The target is a putative pterin-4-alpha-carbinolamine dehydratase from bacteria.

Target sequence: MNRLSPDEITLHMEQIHGWTRQGEALCKTYKLSGFPAAIAFVTQIGFLAEAAGHHPDIDIRYNKVTLTLTTHDAGGLTMKDFALAAAADEAMG

Starting nanobody, numbered sequentially along the chain: QVQLQESGGGLVQAGGSLRLSCAASGRTFSIKAMGWFRQAPGKEREFVAAISLRSGRTNYADSVKGRFTISRDNAKNTVYLQMNSLKPEDTAVYYCAASDGYLLVPEELYWGQGTQVTVSS

Predicted structure:
Amino acid sequence: MNRLSPDEITLHMEQIHGWTRQGEALCKTYKLSGFPAAIAFVTQIGFLAEAAGHHPDIDIRYNKVTLTLTTHDAGGLTMKDFALAAAADEAMG
Amino acid sequence: QVQLQESGGGLVQAGGSLRLSCAASGRTFSIKAMGWFRQAPGKEREFVAAISLRSGRTNYADSVKGRFTISRDNAKNTVYLQMNSLKPEDTAVYYCAASDGYLLVPEELYWGQGTQVTVSS
């Protein structure tokens, strides 16, 4: 598991949209059209995460879904975090 | 294997515009994203712009936002970089890149040969 350098993090942050770095994690809140849409999005994220073998923390507040990504075994951010963040952005289209 | 062919580089005065093209050929069915990196003399290769071939979502380096626009023509397997309001700082070799994923990771990319862009003051 390869923890990313600051320069690598800068590069990959430019390739995702609306994500913020909070400590050793990436965080983004998506606002959906309603609760059913939020649940559908979370379900899609669940399949993406399982296929990647890497899972976000997921918080659902009505129509808002917050994803938090970090790699605990590495003690920080890895490519798995950024790849899943990019996949989540792509799922929202 | 994927081959990338850049074109459109050249010499232009500050404030001018250039449009770069990159045509992909070969085994392109797995390519999910394409984009551009650049390398100025004595500097590391840096990200410029990316586009998802599926959704058309775009991402830009902060240094080029508002001046550069990436676009695609899926029928031609080609992406374009429209570079406006060019500055001497934009002088670099511009490399087309293609990825099997939606994140452009330099170590995992197919690379073009590069095209020189020189912006004179």
């Amino acid at each position: 598991m390869n923890r990313l350098s600051p320069d690598e993090i800068t590069l990959h942050m430019e390739q995702i949209h609306g994500w913020t770095r909070q400590g050793e994690a990436l965080c983004k809140t998506y606002k959906l059209s309603g609760f059913p849409a939020a649940i559908a999005f979370v379900t899609q994220i669940g399949f993406l995460a399982e296929a990647a073998g890497h899972h976000p923390d997921i918080d659902i507040r009505y129509n808002k879904v917050t994803l938090t990504l970090t790699t605990h075994d590495a003690g920080g951010l890895t490519m798995k975090d950024f790849a899943l963040a990019a996949a989540a952005d792509e799922a929202m289209g | 294997q994927v081959q990338l062919q850049e074109s459109g580089g050249g010499l232009v005065q500050a404030g001018g515009s250039l449009r770069l093209s990159c045509a992909a050929s070969g085994r392109t069915f797995s390519i999910k994203a394409m984009g551009w990196f650049r390398q100025a003399p004595g500097k590391e290769r840096e990200f410029v712009a990316a586009i998802s071939l599926r959704s058309g979502r775009t991402n830009y380096a902060d240094s080029v936002k508002g001046r550069f626009t990436i676009s695609r023509d899926n029928a031609k397997n080609t992406v374009y970089l429209q570079m406006n309001s060019l500055k001497p700082e934009d002088t670099a070799v511009y490399y087309c890149a293609a990825s099997d994923g939606y994140l452009l990771v330099p170590e995992e990319l197919y690379w073009g040969q590069g095209t020189q862009v020189t912006v004179s003051s």

All structures and outcomes here are computed predictions, not measurements.

## Step 1: position 59

The binder takes serine in place of Asn59, a CDR2 residue resting against target Gln15. The complex is predicted to be about as stable as before, and the starting design stays. Serine keeps that contact, so the amide seems dispensable.

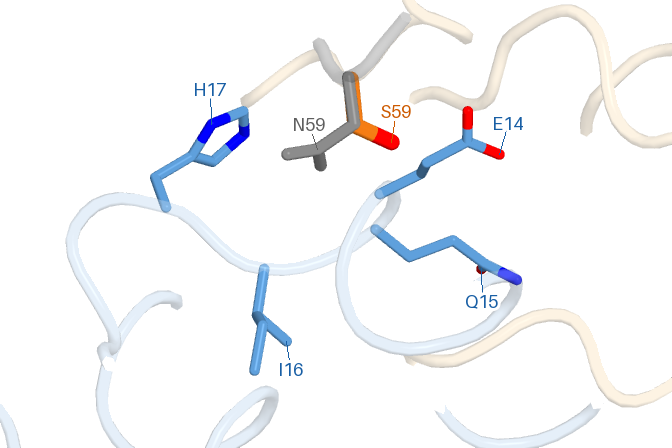
Serine (orange) in place of binder Asn59 (gray), with target Glu14 to His17 (blue). Each close-up shows one of several predicted models, with close polar atoms joined by dashes; the description keeps to bonds found in a majority of the models.

## Step 2: position 55

Histidine goes in place of Ser55, which hydrogen-bonds from CDR2 to target Glu90. This binder is expected to bind about as strongly, and is not kept. Histidine lies against target Glu90 and Gly93, perhaps offsetting the lost bond.

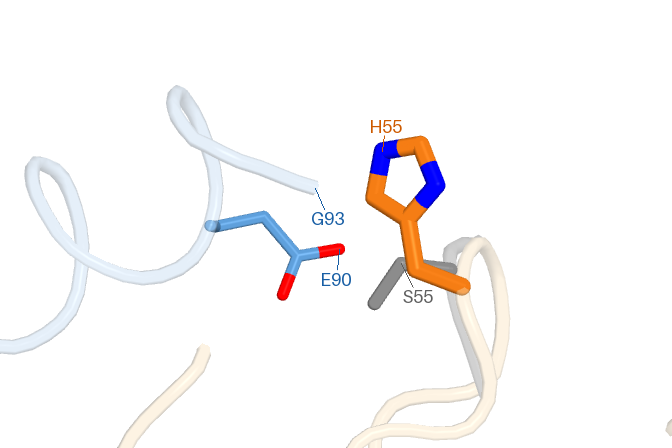
Histidine in place of Ser55, with target Glu90 and Gly93.

## Step 3: positions 52 and 107

This step examines threonine in place of Ser52 (CDR2), which hydrogen-bonds to target Glu90, and serine in place of Glu107 (CDR3), which sits near target Glu8. Predicted binding is essentially unaffected, and neither mutation is kept. Threonine preserves the bond, while serine removes a like-charge pairing, with no evident net benefit.

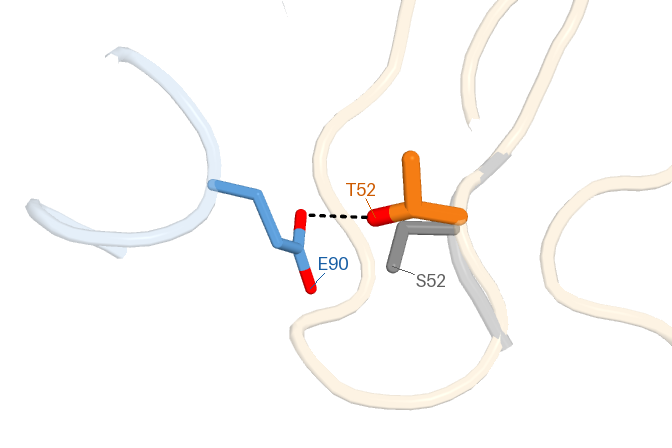
Threonine in place of Ser52, with target Glu90.

## Step 4: position 57

Histidine goes in place of Arg57, a CDR2 residue that touches target Asp89 and forms a salt bridge with target Glu90. The mutation lowers predicted affinity and is dropped. Histidine only grazes target His17, probably being too short and too weakly charged to replace the bridge.

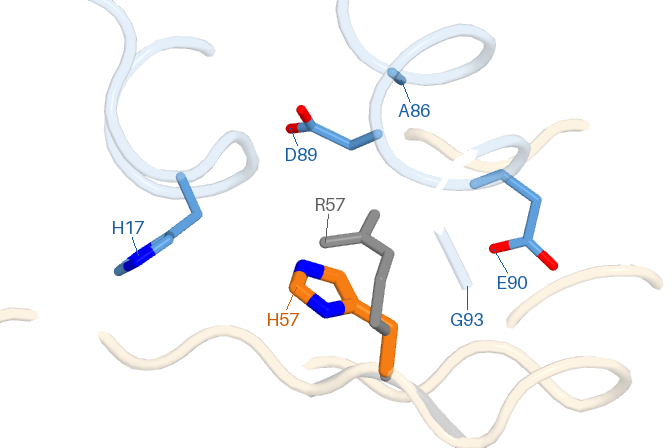
Histidine in place of Arg57, with target His17, Asp89 and Glu90.

## Step 5: position 52

The binder carries arginine in place of Ser52, the hydrogen-bond partner of target Glu90. Its modelled association is favored over the starting design's, making it the best design so far.

Arginine lies along target Glu90 and hydrogen-bonds to the backbone of target Gln15. CDR3 gains contacts with target His12, Ala86 and Ala87, while binder Asp62 leaves target Glu14. Those shifts also occur in step 3 without benefit, so arginine's longer reach is the likelier cause.

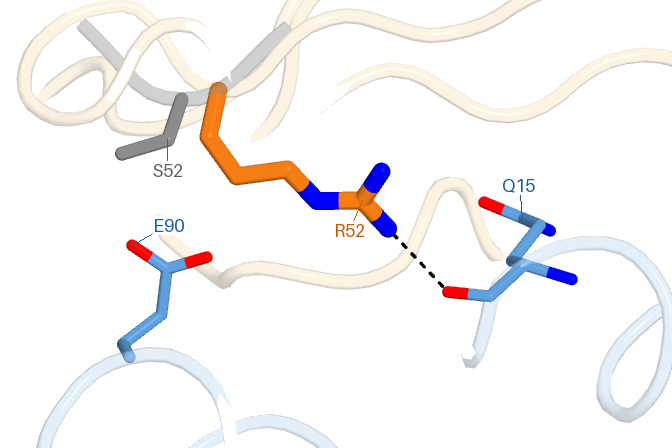
Arginine in place of Ser52, with target Gln15 and Glu90.

## Step 6: position 104

This variant has valine in place of Leu104, whose backbone in CDR3 hydrogen-bonds to target Gln15. Computed affinity decreases sharply against the best design so far, so leucine stays. No reliable pose emerges. A backbone bond does not explain this sensitivity, though valine's branching near the main chain may distort the loop.

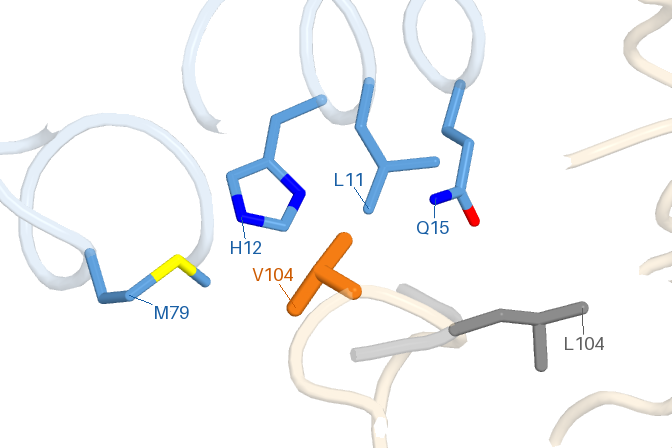
Valine in place of Leu104, overlaid on the earlier pose, with target Leu11, His12 and Gln15.

## Step 7: position 57

Isoleucine goes in place of Arg57, which bridges to target Glu90 and now also bonds to the backbone of target Asp89. The complex is predicted to be far less stable, and arginine stays. The variant cannot be placed with confidence, plausibly because a hydrocarbon side chain supplies neither polar interaction.

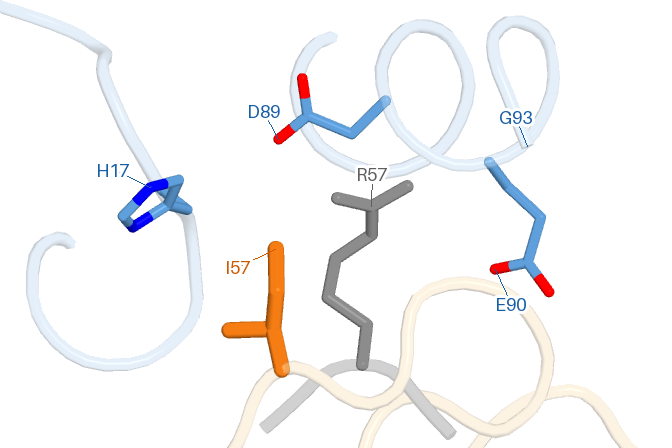
Isoleucine in place of Arg57, with target Asp89 and Glu90.

## Step 8: positions 102 and 103

CDR3 takes serine in place of both Tyr102, which touches target Ala86, Ala87 and Glu90, and Leu103, which touches target Gln15, Phe82 and Ala86. The binder is expected to bind much less strongly, and is dropped. Its pose is uncertain. Two small polar residues probably cover this largely nonpolar patch poorly, though their effects cannot be separated.

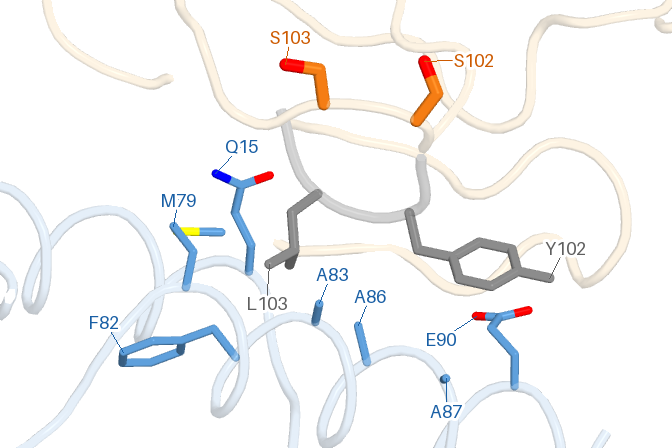
Serines in place of Tyr102 and Leu103, overlaid on the earlier pose, with target Phe82, Ala86 and Ala87.

## Step 9: position 103

Here glutamine is examined in place of Leu103, which meets target Gln15, Phe82 and Ala86. Predicted binding is enhanced, and Gln103 joins Arg52 in the best design so far.

Glutamine keeps those contacts, adds target Met79 and His12, and hydrogen-bonds to that histidine. Binder Leu104 also settles against target Gln15. The site appears to suit a side chain that fills leucine's space but ends in a polar group.

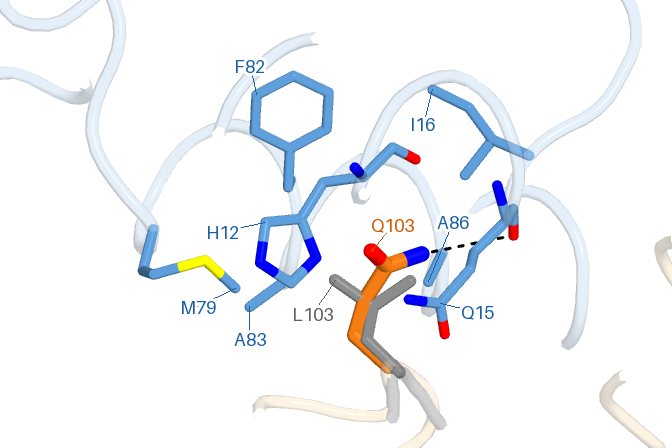
Glutamine in place of Leu103, with target His12, Met79 and Phe82.

## Step 10: position 52

Tryptophan goes in place of Arg52, which bonds to the target's Gln15 backbone and lies along its Glu90. This greatly lowers predicted affinity, so arginine stays. No dependable pose is found; the rigid, bulky ring probably cannot follow arginine's path.

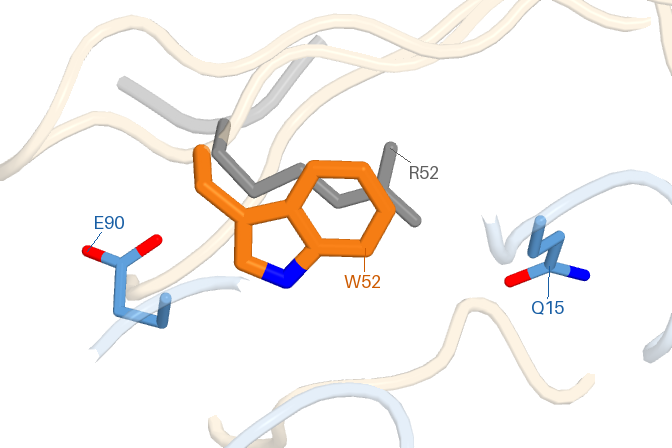
Tryptophan in place of Arg52, with target Gln15 and Glu90.

## Step 11: positions 57 and 104

The binder carries serine in place of Arg57, the partner of target Asp89 and Glu90, and valine in place of Leu104, which contacts target Gln15. Modelled association is strongly disfavored, and both are dropped. The binding geometry is unresolved. Valine alone is damaging in step 6, and losing the salt bridge may add to that.

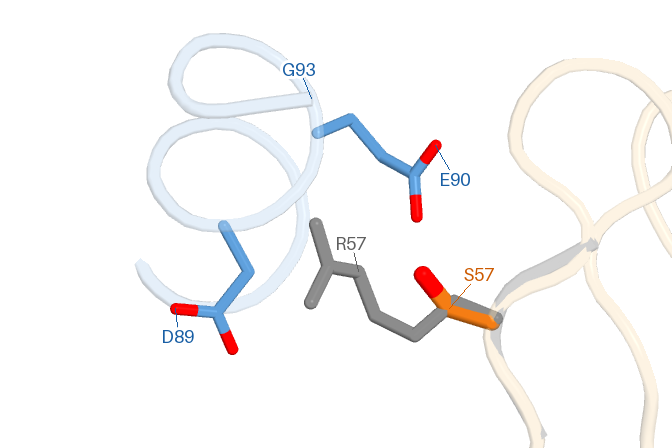
Serine in place of Arg57, overlaid on the earlier pose, with target Asp89, Glu90 and Gly93.

## Step 12: positions 55 and 103

This variant has arginine in place of Ser55 and leucine in place of Gln103, residues that hydrogen-bond to target Glu90 and His12 respectively. Computed affinity decreases steeply, and neither is kept. There is no trustworthy pose. Leucine undoes step 9, and another arginine may crowd CDR2, though that mutation is not tested alone.

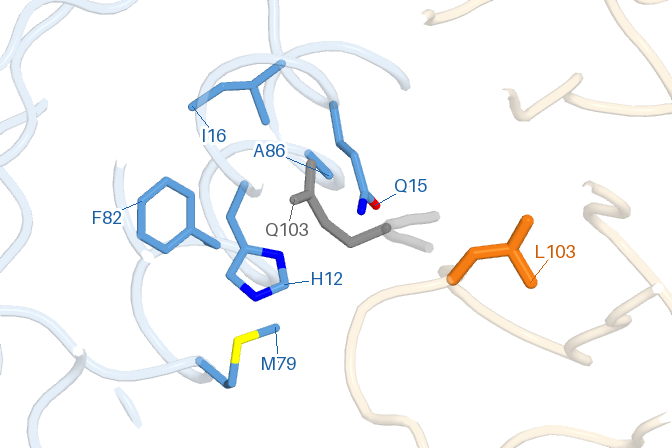
Leucine in place of Gln103, with target His12, Gln15 and Phe82.

## Step 13: positions 59 and 104

The binder acquires arginine in place of Asn59, now touching target Glu14 and Gln15, and phenylalanine in place of Leu104, also against target Gln15. The complex is predicted to be much less stable, so both are dropped. With no clear pose, crowding around target Gln15 by either larger residue is only a guess.

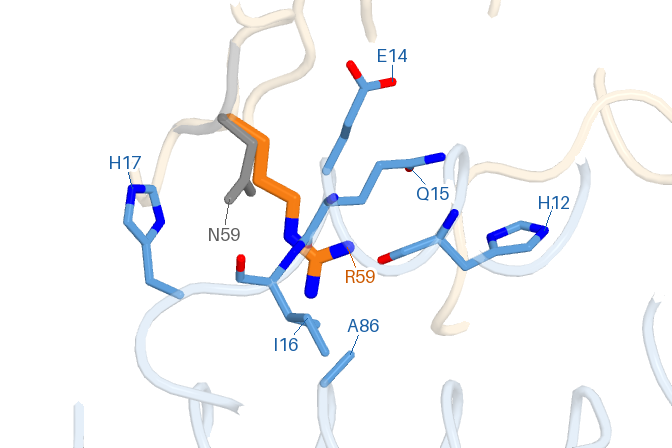
Arginine in place of Asn59, overlaid on the earlier pose, with target Glu14 and Gln15.

## Step 14: position 102

Valine goes in place of Tyr102, which covers target Ala86, Ala87 and Glu90. This binder is expected to bind far less strongly, and tyrosine stays. Valine misses target Ala87, binder Arg57 loses its salt bridge, and binder Gln103 leaves target Met79 and Phe82. The ring may help seat both loops.

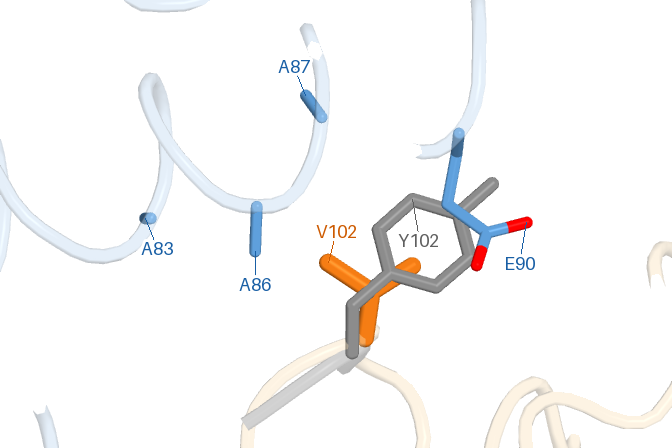
Valine in place of Tyr102, with target Ala86, Ala87 and Glu90.

## Step 15: positions 52 and 102

This step examines asparagine in place of Arg52, which spans target Gln15 and Glu90, and arginine in place of Tyr102, over target Ala86, Ala87 and Glu90. Predicted binding is greatly diminished, and neither is kept. No convincing pose results. Asparagine may be too short, or arginine ill suited to the alanine surface, or both.

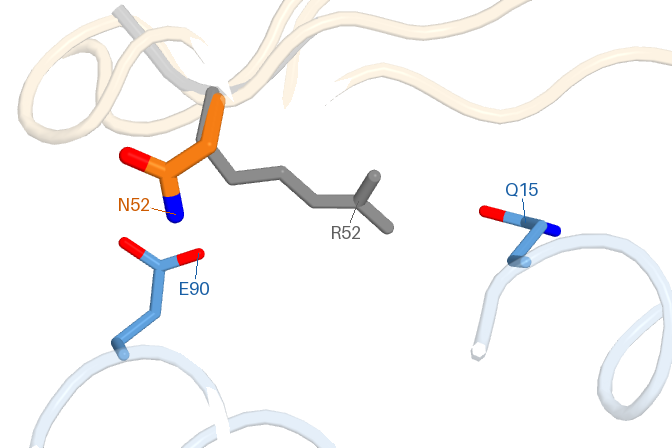
Asparagine in place of Arg52, overlaid on the earlier pose, with target Gln15 and Glu90.

## Step 16: position 103

Threonine goes in place of Gln103, which bonds to target His12 and touches target Gln15, Met79, Phe82 and Ala86. It lowers predicted affinity substantially and is dropped. Only the target Gln15 contact survives, suggesting that polarity without length is insufficient.

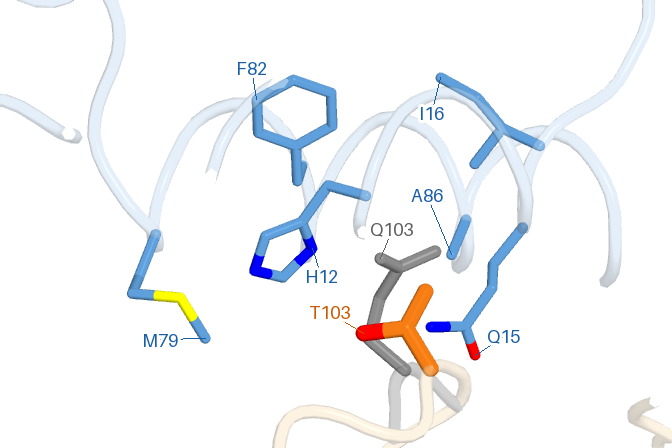
Threonine in place of Gln103, with target His12, Gln15 and Phe82.

## Step 17: positions 59 and 102

The binder carries alanine in place of Asn59, beside target Glu14 and Gln15, and phenylalanine in place of Tyr102, over target Ala86, Ala87 and Glu90. Modelled association is favored over the best design so far, and both mutations are carried forward.

Alanine retains target Gln15, and phenylalanine retains all of tyrosine's partners, so the hydroxyl seems unnecessary. Binder Arg52 gains a salt bridge with target Glu90 and contact with target Ala86. That may explain the improvement, but neither mutation can be credited alone.

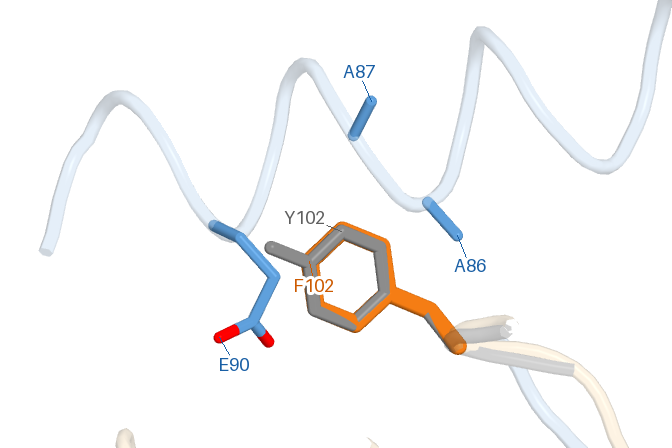
Phenylalanine in place of Tyr102, with target Ala86, Ala87 and Glu90.

## Step 18: position 103

This variant has tyrosine in place of Gln103, which now touches target Ala86 and bonds to both the backbone and side chain of target His12. Computed affinity decreases sharply, so glutamine stays.

Tyrosine keeps those bonds and touches more of the target, including Ile16 and Ala83, so its own contacts do not explain the drop. Its bulk may shift the binder, whose Arg52 loses its salt bridge and whose framework Phe47 leaves target Leu11.

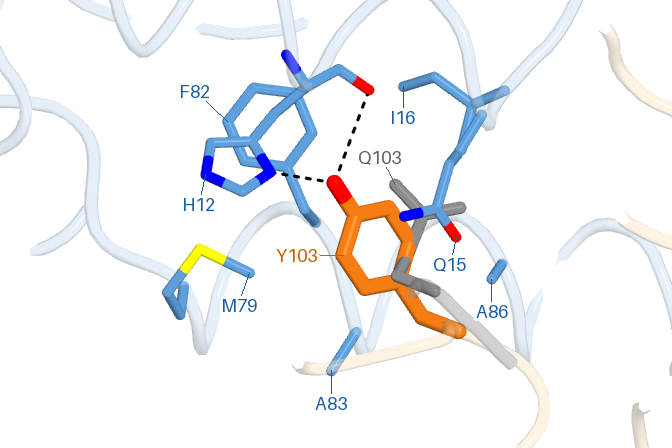
Tyrosine in place of Gln103, with target His12, Ile16 and Ala83.

## Step 19: positions 57 and 102

Histidine goes in place of Arg57, which bonds to target Asp89, Glu90 and Gly93, and isoleucine in place of Phe102, over target Ala86, Ala87 and Glu90. The complex is predicted to be far less stable, and both are dropped. Isoleucine keeps the ring's partners, while histidine instead bonds to target His17. Losing arginine probably contributes, as in step 4, and losing the ring may too.

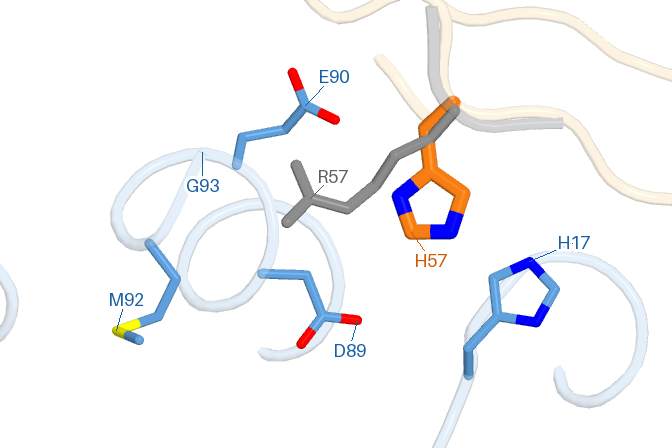
Histidine in place of Arg57, with target His17, Asp89 and Glu90.

## The resulting design

The best design overall comes from step 17 and carries Arg52, Ala59, Phe102 and Gln103. It is predicted to bind far better than the start, with a confidently modelled interface.

Final sequence: QVQLQESGGGLVQAGGSLRLSCAASGRTFSIKAMGWFRQAPGKEREFVAAIRLRSGRTAYADSVKGRFTISRDNAKNTVYLQMNSLKPEDTAVYYCAASDGFQLVPEELYWGQGTQVTVSS

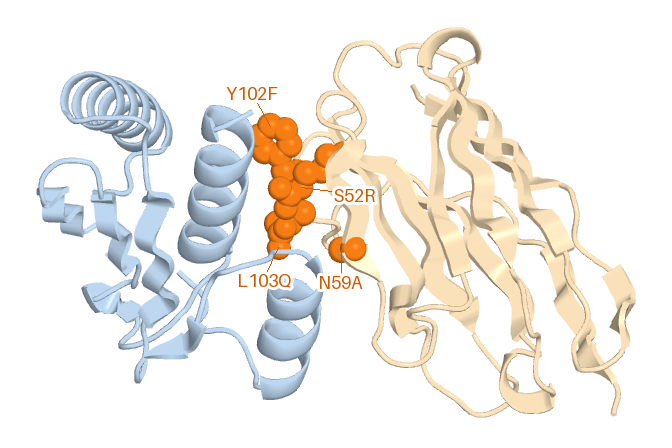
The final complex, with the target pale blue, the binder pale orange and the mutated side chains as orange spheres.

## What this target wants

The predictions favor long, positive side chains around target Glu90. Binder Arg52 and Arg57 both form salt bridges with it while hydrogen-bonding to the target backbone. Binder Ser55 adds a hydrogen bond, though histidine there does about as well in the starting design.

In CDR3, they favor an aromatic ring at 102 over target Ala86 and Ala87, and glutamine at 103, long and polar enough to bond to target His12. Beside target Gln15, they favor keeping binder Leu104 and accept a small residue at 59.

The predictions argue against replacing binder Arg57, and against tryptophan at 52, valine at 102 or 104, and threonine or tyrosine at 103. Fit appears to matter more than added contact, since a larger residue can touch more of the target while disturbing interactions elsewhere.